The binder, an antibody Fv, covers a largely helical surface of a transcriptional regulator from Halobacteriales, where acidic side chains lie among hydrophobic ones.

Target sequence: MSEVDDAILEFLHALGRPGGAQVALPPRPIWYHLVNELETLDKSPATFSRRLKQLTERGLLEMRDENAAYYRISETGLAYLDGEITAEQLLLSEE

Starting design: VH: QVQLVQSGGGVVQPGRSLKLSCLASGYTGRPRFMNWVKQRPGRGLEWIGRISEESGSTHYNQDFKDRFTISRDKSKNTLYLQMNSLRPEDTAVYYCARGGHFTLDDWGQGTLVTVSS VL: DIQMTQSPSTLSASVGDRVTITCKASENIYFLLSWYQQKPGKAPKLLIYGAGNLQTGVPSRFSGSGSGTDFTLTISSLQPDDFATYYCGQFVRKPFTFGQGTKVEVK

Structure prediction before any mutation:
């Protein structure tokens, strides 16, 4: 897990409840905000797409729409942000 | 439970320097950011800057960048604020705070700095 | 810089009152707004993050809402422990900025 991964999870978490429903976003709006607005991350859109896929494979994100890559934070991702589980524990606890 | 214990304040004359400390303990979970925040008497909160616990990279409010430097000693788990060329308007309570990218989750007790002739 | 403007600056209320504080950002900050409570002589305390998410240990009488530029903190039934100054803050664009504060005091 990296500073980029934490930024993605924190961002999607903060956006996820404007009316009770989790918001899902495609990679470009996520990349645009985190690179252009925060200036703490200097990664390409391709890097972000790869990180989003990897976070989804680890169960920290989920896709809302299988036909378009729209990502939102999962319950497991929330537990990670709260310090209740680690990324290593997610790999070990996977069936 | 994160605890942030501050020290290093006091009364100093204009033009002098002062170094504030913030000792952190009780860390669990992922790396985050350590921040400094200024509060002048009877005024609101002003963000000074932060340092990444993971990379050590720093980011500053431009109003402070010329005179204030943020650093961290990983071995002592201590955050520092070096304040140079102090002015009367630097009289304030200074807080350290730990948080993620978008929040300040845990705060130190504050350190009073008084810059006076 | 993103300016954060709170209303009102001071609010007189009684125990049991419903209290509403507003915060307006000069630019779109999406839902990335935090609310902090500060009592005299104490450090600020995080209450709400992401506009409406309660921080652990914060009583459920506190709630937040809003998005974009207009945000609201609500205390549904004011308690004696809630007399304090409240600040909104944004950590979207550097420099990170706070509102000027709203003091909630005894009527």
């Amino acid at each position: 897990m990296s500073e980029v991964d934490d930024a993605i999870l924190e961002f999607l978490h903060a956006l996820g409840r404007p009316g009770g429903a989790q918001v899902a976003l495609p990679p470009r709006p996520i990349w645009y905000h985190l690179v252009n607005e925060l200036e703490t991350l200097d990664k390409s859109p391709a890097t972000f797409s790869r990180r989003l896929k990897q976070l989804t494979e680890r169960g920290l994100l989920e896709m809302r729409d299988e036909n378009a890559a729209y990502y939102r934070i999962s319950e497991t991702g929330l537990a990670y942000l709260d310090g209740e589980i680690t990324a290593e524990q997610l790999l070990l606890s996977e069936e | 439970q994160v605890q942030l214990v501050q020290s290093g304040g006091g009364v100093v004359q204009p033009g002098r320097s002062l170094k504030l400390s913030c000792l952190a303990s009780g860390y669990t979970g992922r790396p985050r950011f350590m921040n400094w925040v200024k509060q002048r008497p009877g005024r609101g909160l002003e963000w000074i800057g932060r340092i990444s616990e993971e990379s050590g990279s720093t980011h500053y409010n431009q109003d402070f960048k010329d005179r204030f430097t943020i650093s961290r000693d990983k071995s002592k788990n201590t955050l520092y604020l070096q304040m140079n060329s102090l002015r009367p308007e630097d009289t304030a309570v200074y807080y350290c705070a730990r948080g993620g990218h978008f929040t300040l989750d845990d705060w130190g007790q504050g350190t009073l700095v008084t810059v006076s002739s | 810089d993103i300016q954060m403007t709170q209303s009102p600056s001071t609010l007189s209320a009684s125990v049991g009152d419903r209290v509403t504080i507003t915060c307006k950002a000069s630019e779109n900050i999406y839902f990335l707004l935090s609310w902090y409570q500060q009592k005299p002589g104490k450090a600020p305390k995080l209450l709400i993050y992401g506009a409406g998410n309660l921080q652990t240990g914060v009583p459920s009488r506190f709630s937040g809402s809003g998005s974009g530029t207009d945000f609201t903190l609500t205390i549904s039934s004011l308690q004696p422990d809630d007399f304090a100054t409240y600040y909104c803050g944004q950590f979207v664009r550097k420099p990170f900025t706070f509102g000027q504060g709203t003091k909630v005091e005894v009527k």

H: and L: mark the antibody's heavy and light chains, each numbered sequentially; residues without a prefix are the target's. All structures and binding changes here come from computation, not from experiment.

## Round 1: H:30

What does H:Arg30Tyr do in CDR-H1?

Prediction: Binding is stronger, and this becomes the running best. Arginine forms salt bridges with Asp6 and Glu10 and lies against Tyr80 and Leu81. Tyrosine still touches all four, trading the bridges for a hydrogen bond to Glu10. A polar-tipped ring may suit this partly acidic, partly hydrophobic patch.

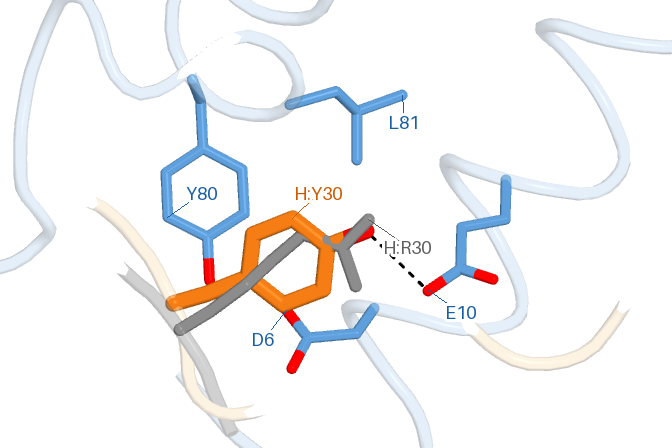
H:Arg30Tyr beside Asp6, Glu10, Tyr80 and Leu81, with the old side chain gray, the new one orange and target residues blue. Each close-up shows one of several predicted models, with close polar atoms joined by dashes; the text goes by what most predictions agree on, which may be fewer bonds.

## Round 2: H:101

How does H:His101Phe fare in CDR-H3?

Prediction: Binding weakens, so histidine stays. Both residues touch Asp6, Ala7 and Glu10 and hydrogen-bond to Glu10 through their backbone. Only histidine adds a side-chain bond to that carboxylate, which probably matters more than phenylalanine's new contact with Glu3.

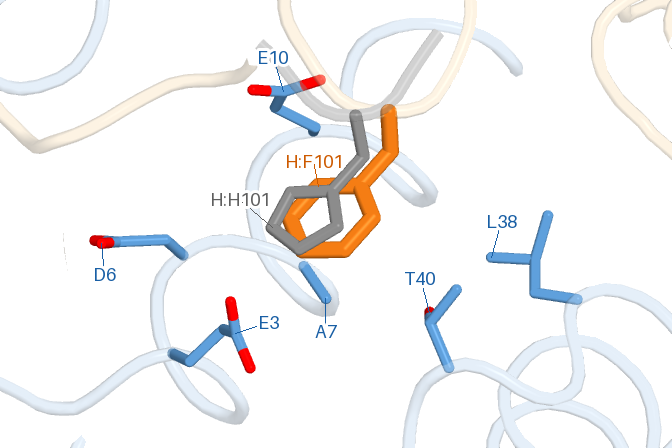
H:His101Phe with Glu3, Asp6, Ala7, Glu10, Leu38 and Thr40.

## Round 3: L:54

What follows from L:Leu54Asp in CDR-L2?

Prediction: Binding is about the same, and the substitution is not kept. Neither side chain has a lasting contact with the target. Elsewhere, L:Tyr49 gains contact with Ala14 while H:Ser52 loses its hydrogen bond to Glu3.

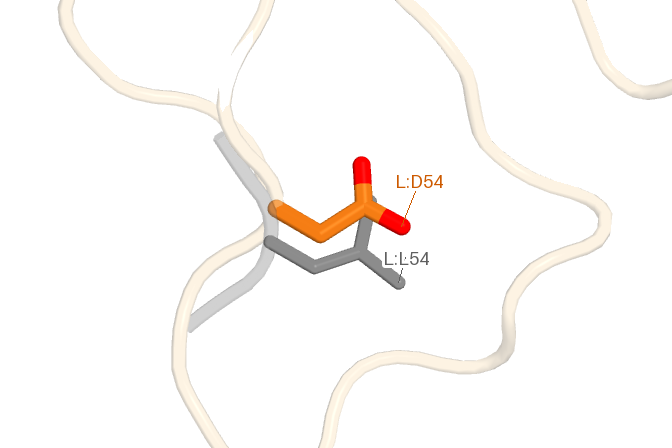
L:Leu54Asp, with no target residue near enough to draw.

## Round 4: H:29 and H:101

What happens when H:Gly29Thr and H:His101Tyr come together?

Prediction: Binding is far weaker, and both are dropped. The glycine only grazes Gly83, whereas the histidine bonds to Glu10. The variant cannot be placed reliably on the target, and the loss cannot be assigned to either substitution alone.

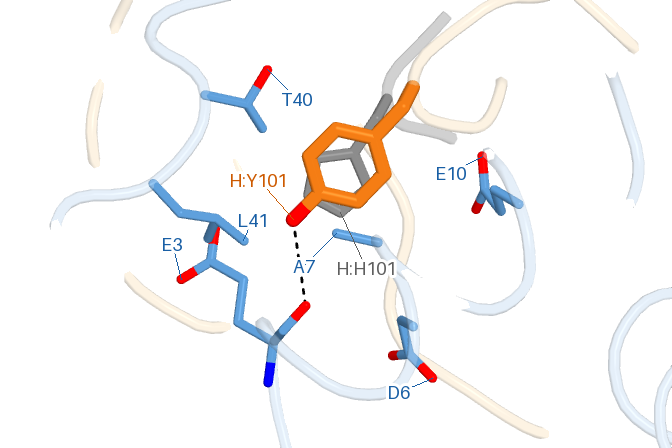
H:His101Tyr with Glu3, Asp6, Ala7, Glu10, Thr40 and Leu41.

## Round 5: L:31 and L:92

How does pairing L:Phe31Thr in CDR-L1 with L:Val92Phe in CDR-L3 turn out?

Prediction: The pair gives stronger binding, and both are carried forward. At L:31, a ring resting on Leu15 gives way to hydrogen bonds with the backbone of Ala14 and Leu15. At L:92, valine's contact with Leu38 is replaced by a ring against His33 and Glu37, while H:His101 and L:Phe96 pick up Leu38. This round alone cannot divide the credit.

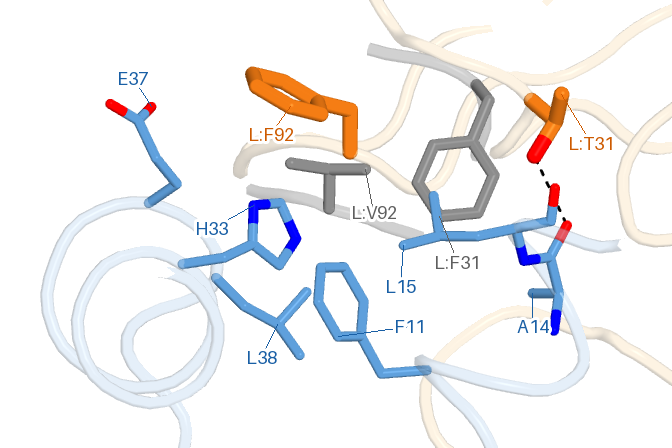
L:Phe31Thr and L:Val92Phe with Phe11, Ala14, Leu15, His33, Glu37 and Leu38.

## Round 6: L:31

What does the reversal L:Thr31Phe do by itself?

Prediction: Binding is weaker, so threonine remains. Phenylalanine returns to Leu15 but cannot bond to the target's backbone, and the salt bridge from L:Arg93 to Glu37 disappears. This isolates a benefit of threonine, plausibly from its hydroxyl.

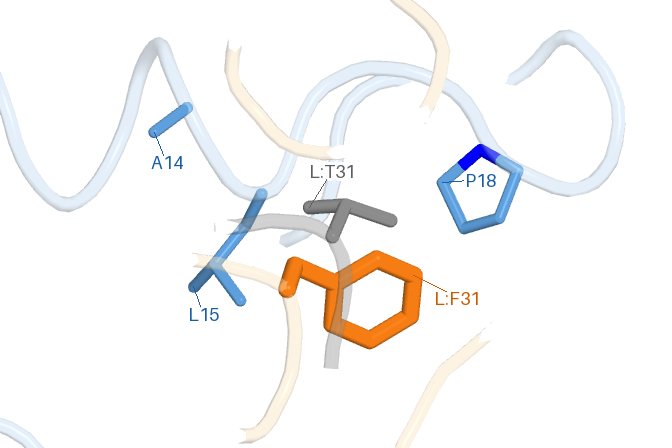
L:Thr31Phe with Ala14, Leu15 and Pro18.

## Round 7: L:32

What is the effect of L:Leu32Trp in CDR-L1?

Prediction: Much weaker binding results, and leucine is retained. Leucine makes a hydrophobic contact with Phe11. The tryptophan variant has no dependable bound arrangement, perhaps because its double ring is too bulky here.

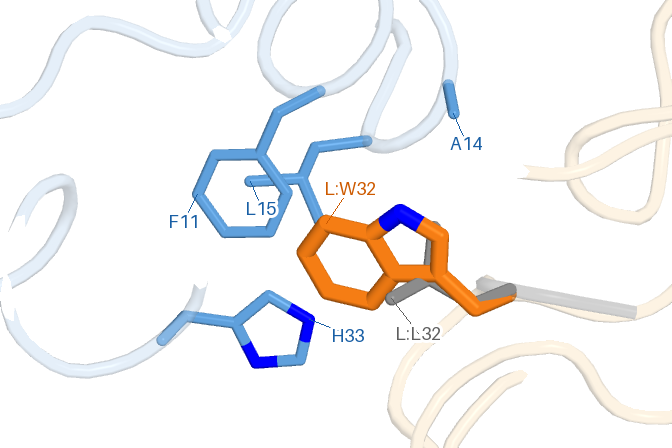
L:Leu32Trp overlaid on the earlier design's pose, with Phe11, Ala14, Leu15 and His33.

## Round 8: H:30

How does H:Tyr30Phe compare?

Prediction: Binding becomes far weaker, so tyrosine stays. The substitution removes only the hydroxyl that bonds to Glu10, yet the variant's position on the target becomes uncertain. A ring alone seems insufficient beside these carboxylates.

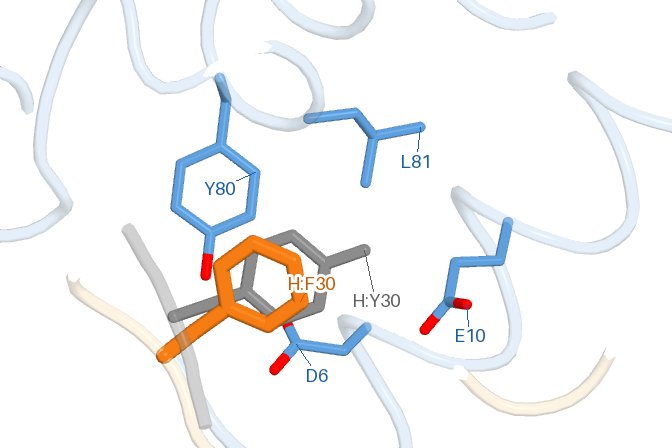
H:Tyr30Phe with Asp6, Glu10, Tyr80 and Leu81.

## Round 9: H:101

What comes of H:His101Gly?

Prediction: Binding weakens sharply, and glycine is rejected. The backbone bond to Glu10 survives, but the side-chain bond goes, along with packing against Asp6, Ala7, Glu10 and Leu38. Taken with round 2, this suggests that histidine both fills space and supplies a polar partner.

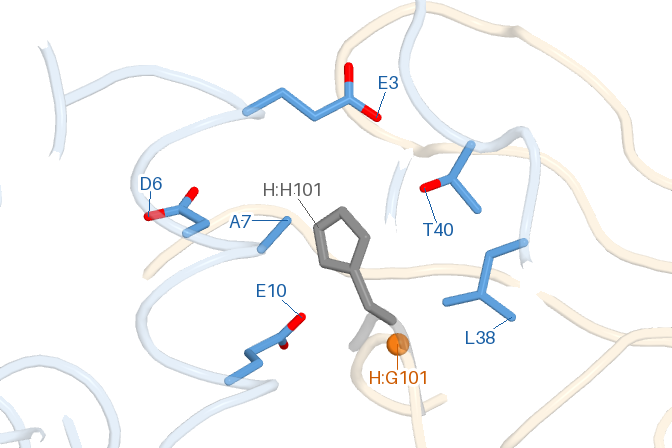
H:His101Gly with Glu3, Asp6, Ala7, Glu10, Leu38 and Thr40.

## Round 10: L:92

Where does L:Phe92Ile leave the design?

Prediction: Binding is weaker, and the running best stands. Isoleucine touches Glu37 but misses His33, and L:Phe96 loses Leu38. A flat ring may span His33 and Glu37 better than a shorter, branched side chain.

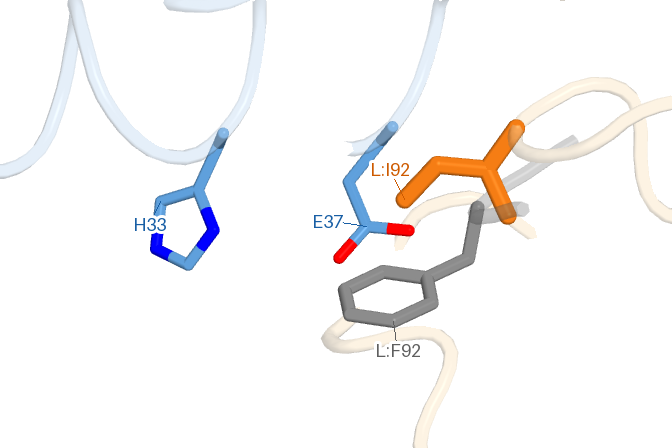
L:Phe92Ile with His33 and Glu37.

## Round 11: H:52

What does H:Ser52Gly do in CDR-H2?

Prediction: It makes binding weaker and is discarded. Serine hydrogen-bonds to Glu3, while glycine holds no regular contact, and H:His101 also loses Asp6. The hydroxyl likely helps secure this edge of the interface.

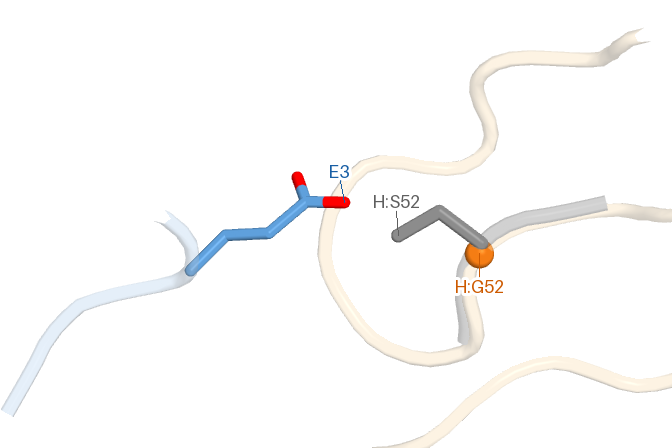
H:Ser52Gly with Glu3.

## Round 12: L:49

How does the framework substitution L:Tyr49Asp play out?

Prediction: Binding is essentially unchanged, and tyrosine is left in place. It lies against His13 and hydrogen-bonds to it, whereas aspartate only brushes that residue. A visible contact apparently need not contribute much.

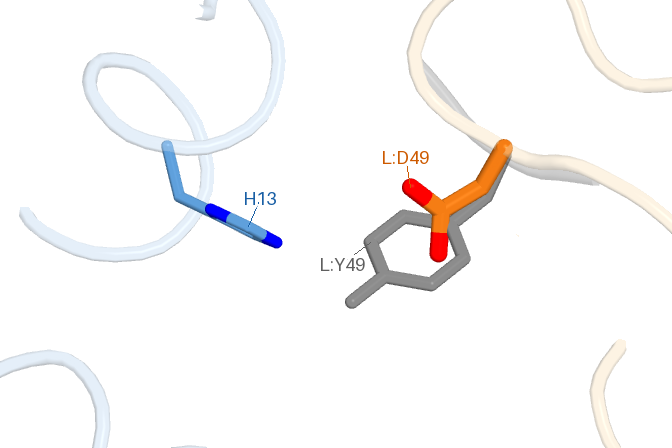
L:Tyr49Asp with His13.

## Round 13: L:30

What happens with L:Tyr30Thr in CDR-L1?

Prediction: Binding is stronger, making this the running best. Tyrosine and threonine both just skim Leu15, so the contacts do not explain the gain.

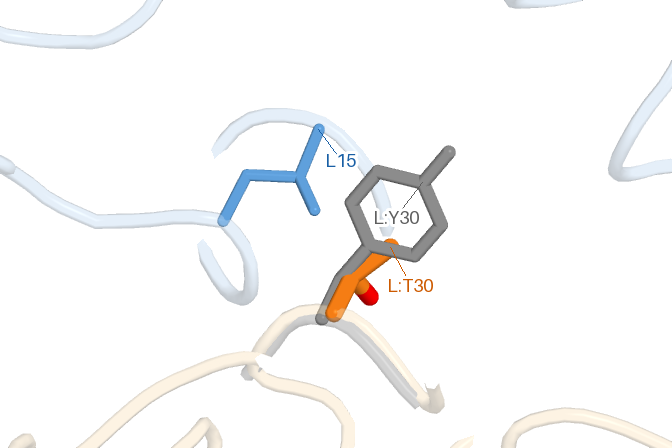
L:Tyr30Thr with Leu15.

## Round 14: L:32

How does L:Leu32Trp fare with threonine now at L:30?

Prediction: Binding is again far weaker, and leucine stays. It now touches His33 as well as Phe11, while the tryptophan variant still cannot be positioned with confidence. The smaller side chain at L:30 does not appear to make room.

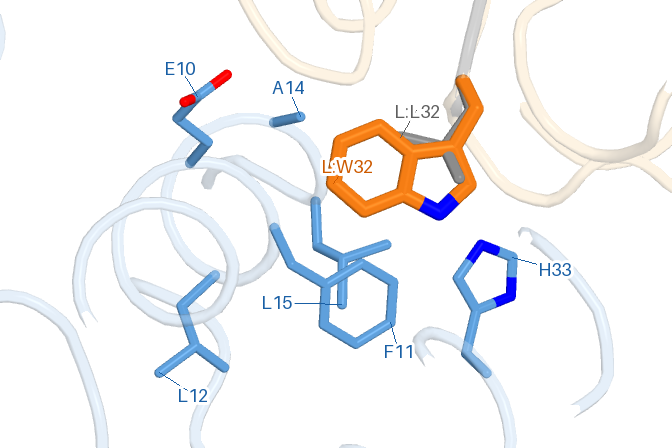
L:Leu32Trp overlaid on the earlier design's pose, with Glu10, Phe11, Leu12, Ala14, Leu15 and His33.

## Round 15: L:31

And L:Thr31Phe in this background?

Prediction: Here binding is much weaker, so threonine is kept. Its bond to the Ala14 backbone is exchanged for contact with Leu15. L:Phe92 also loses a backbone hydrogen bond to His33, and L:Lys94 its salt bridge to Glu39, suggesting that threonine helps seat the light chain.

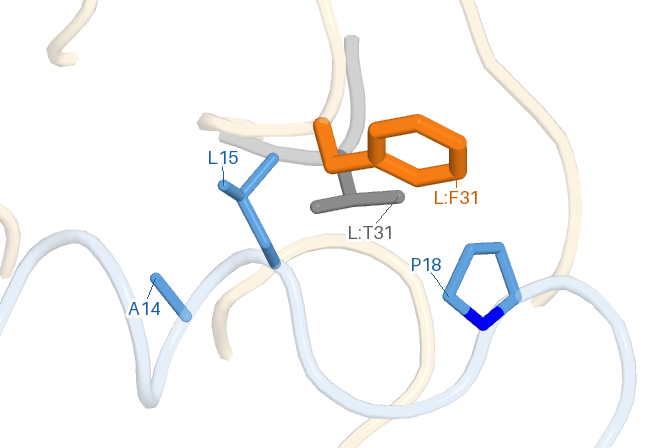
L:Thr31Phe with Ala14, Leu15 and Pro18.

## Round 16: H:102

What does H:Phe102Ile change in CDR-H3?

Prediction: Weaker binding leaves phenylalanine in place. Its ring contacts Glu10, Phe11 and Leu38. Isoleucine gains a backbone hydrogen bond to Glu10 but loses Phe11, so contact between the two aromatic rings is probably worth more.

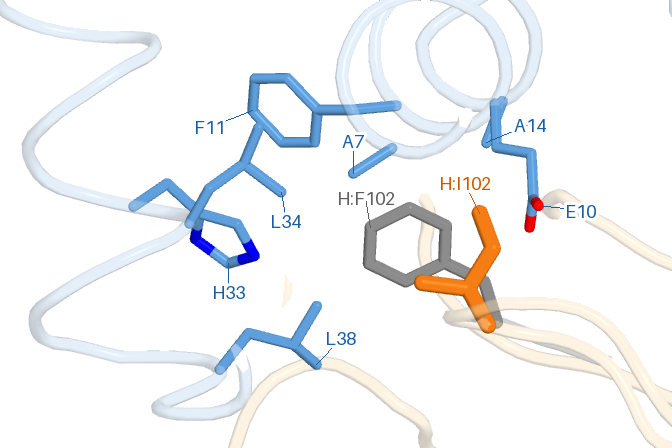
H:Phe102Ile with Ala7, Glu10, Phe11, Ala14, His33, Leu34 and Leu38.

## Round 17: H:52

What is the result of H:Ser52Asp?

Prediction: Binding weakens, and serine remains. Aspartate replaces the hydrogen bond to Glu3 with a nearby like charge. H:Arg32 gains a salt bridge to Asp6, but L:Lys94 loses its own to Glu39. As with glycine, losing the hydroxyl is a likely cost, here with repulsion added.

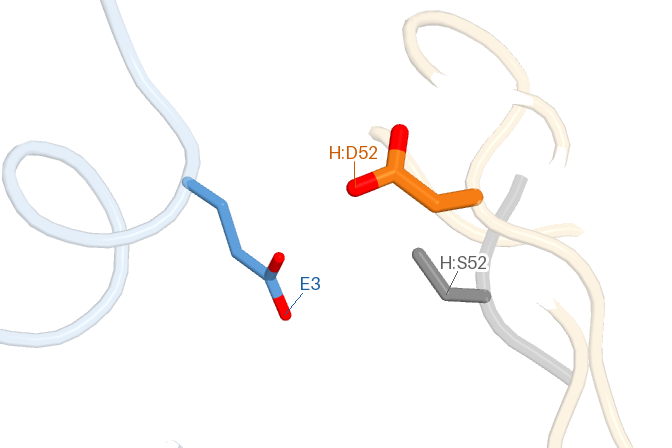
H:Ser52Asp with Glu3.

## Round 18: L:92

How does L:Phe92Trp turn out?

Prediction: Binding is weaker, so phenylalanine stays. Tryptophan still touches His33 but loses the backbone bond to it and the contact with Glu37, and L:Arg93 no longer bridges to Glu37. With isoleucine also weaker, the site seems to favor phenylalanine's size and shape.

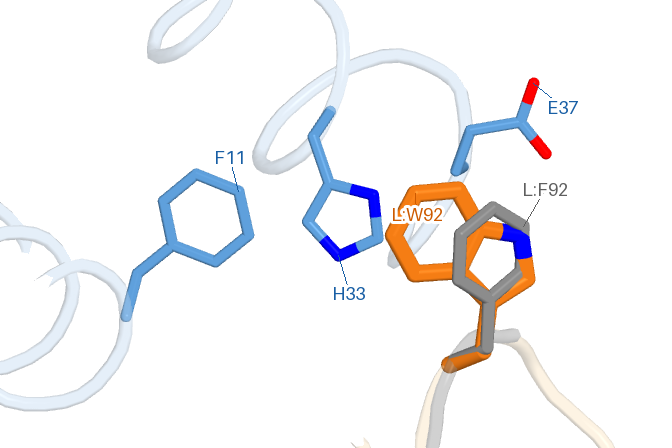
L:Phe92Trp with Phe11, His33 and Glu37.

## What this target wants

The best design overall comes from round 13 and carries H:Arg30Tyr, L:Tyr30Thr, L:Phe31Thr and L:Val92Phe. Its predicted binding is far stronger than the starting design's, and confidence in its modelled interface is moderate.

Final design: VH: QVQLVQSGGGVVQPGRSLKLSCLASGYTGYPRFMNWVKQRPGRGLEWIGRISEESGSTHYNQDFKDRFTISRDKSKNTLYLQMNSLRPEDTAVYYCARGGHFTLDDWGQGTLVTVSS VL: DIQMTQSPSTLSASVGDRVTITCKASENITTLLSWYQQKPGKAPKLLIYGAGNLQTGVPSRFSGSGSGTDFTLTISSLQPDDFATYYCGQFFRKPFTFGQGTKVEVK

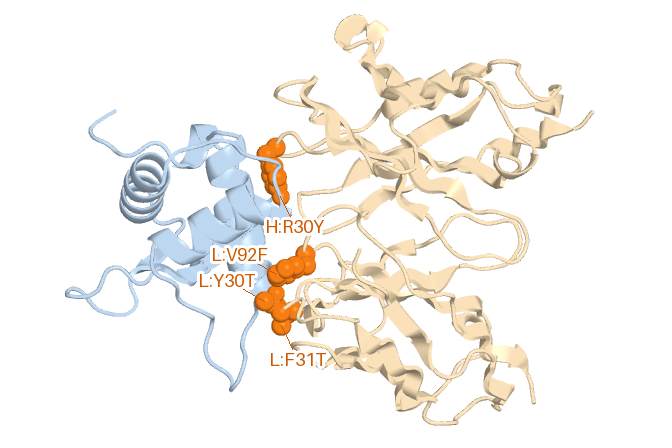
The whole final complex, with the target pale blue, the binder pale orange and side chains that differ from the start as orange spheres.

On the heavy chain, the predictions favor hydrogen-bond donors facing the acidic residues: tyrosine at H:30 and histidine at H:101 for Glu10, and serine at H:52 for Glu3. Phenylalanine at H:102 covers hydrophobic Phe11 and Leu38.

On the light chain, they favor threonine at L:31 for the Ala14 backbone, leucine at L:32 against Phe11, and phenylalanine at L:92 across His33 and Glu37. Threonine is preferred to tyrosine at L:30, for reasons that remain unclear. L:Arg93 and L:Lys94 form salt bridges with Glu37 and Glu39, though neither is tested directly, while L:49 and L:54 each tolerate aspartate.

The predictions argue against removing the side-chain donors to Glu10 and Glu3, placing an acid beside Glu3, using phenylalanine at L:31 or tryptophan at L:32 or L:92, and exchanging the rings at H:102 or L:92 for isoleucine.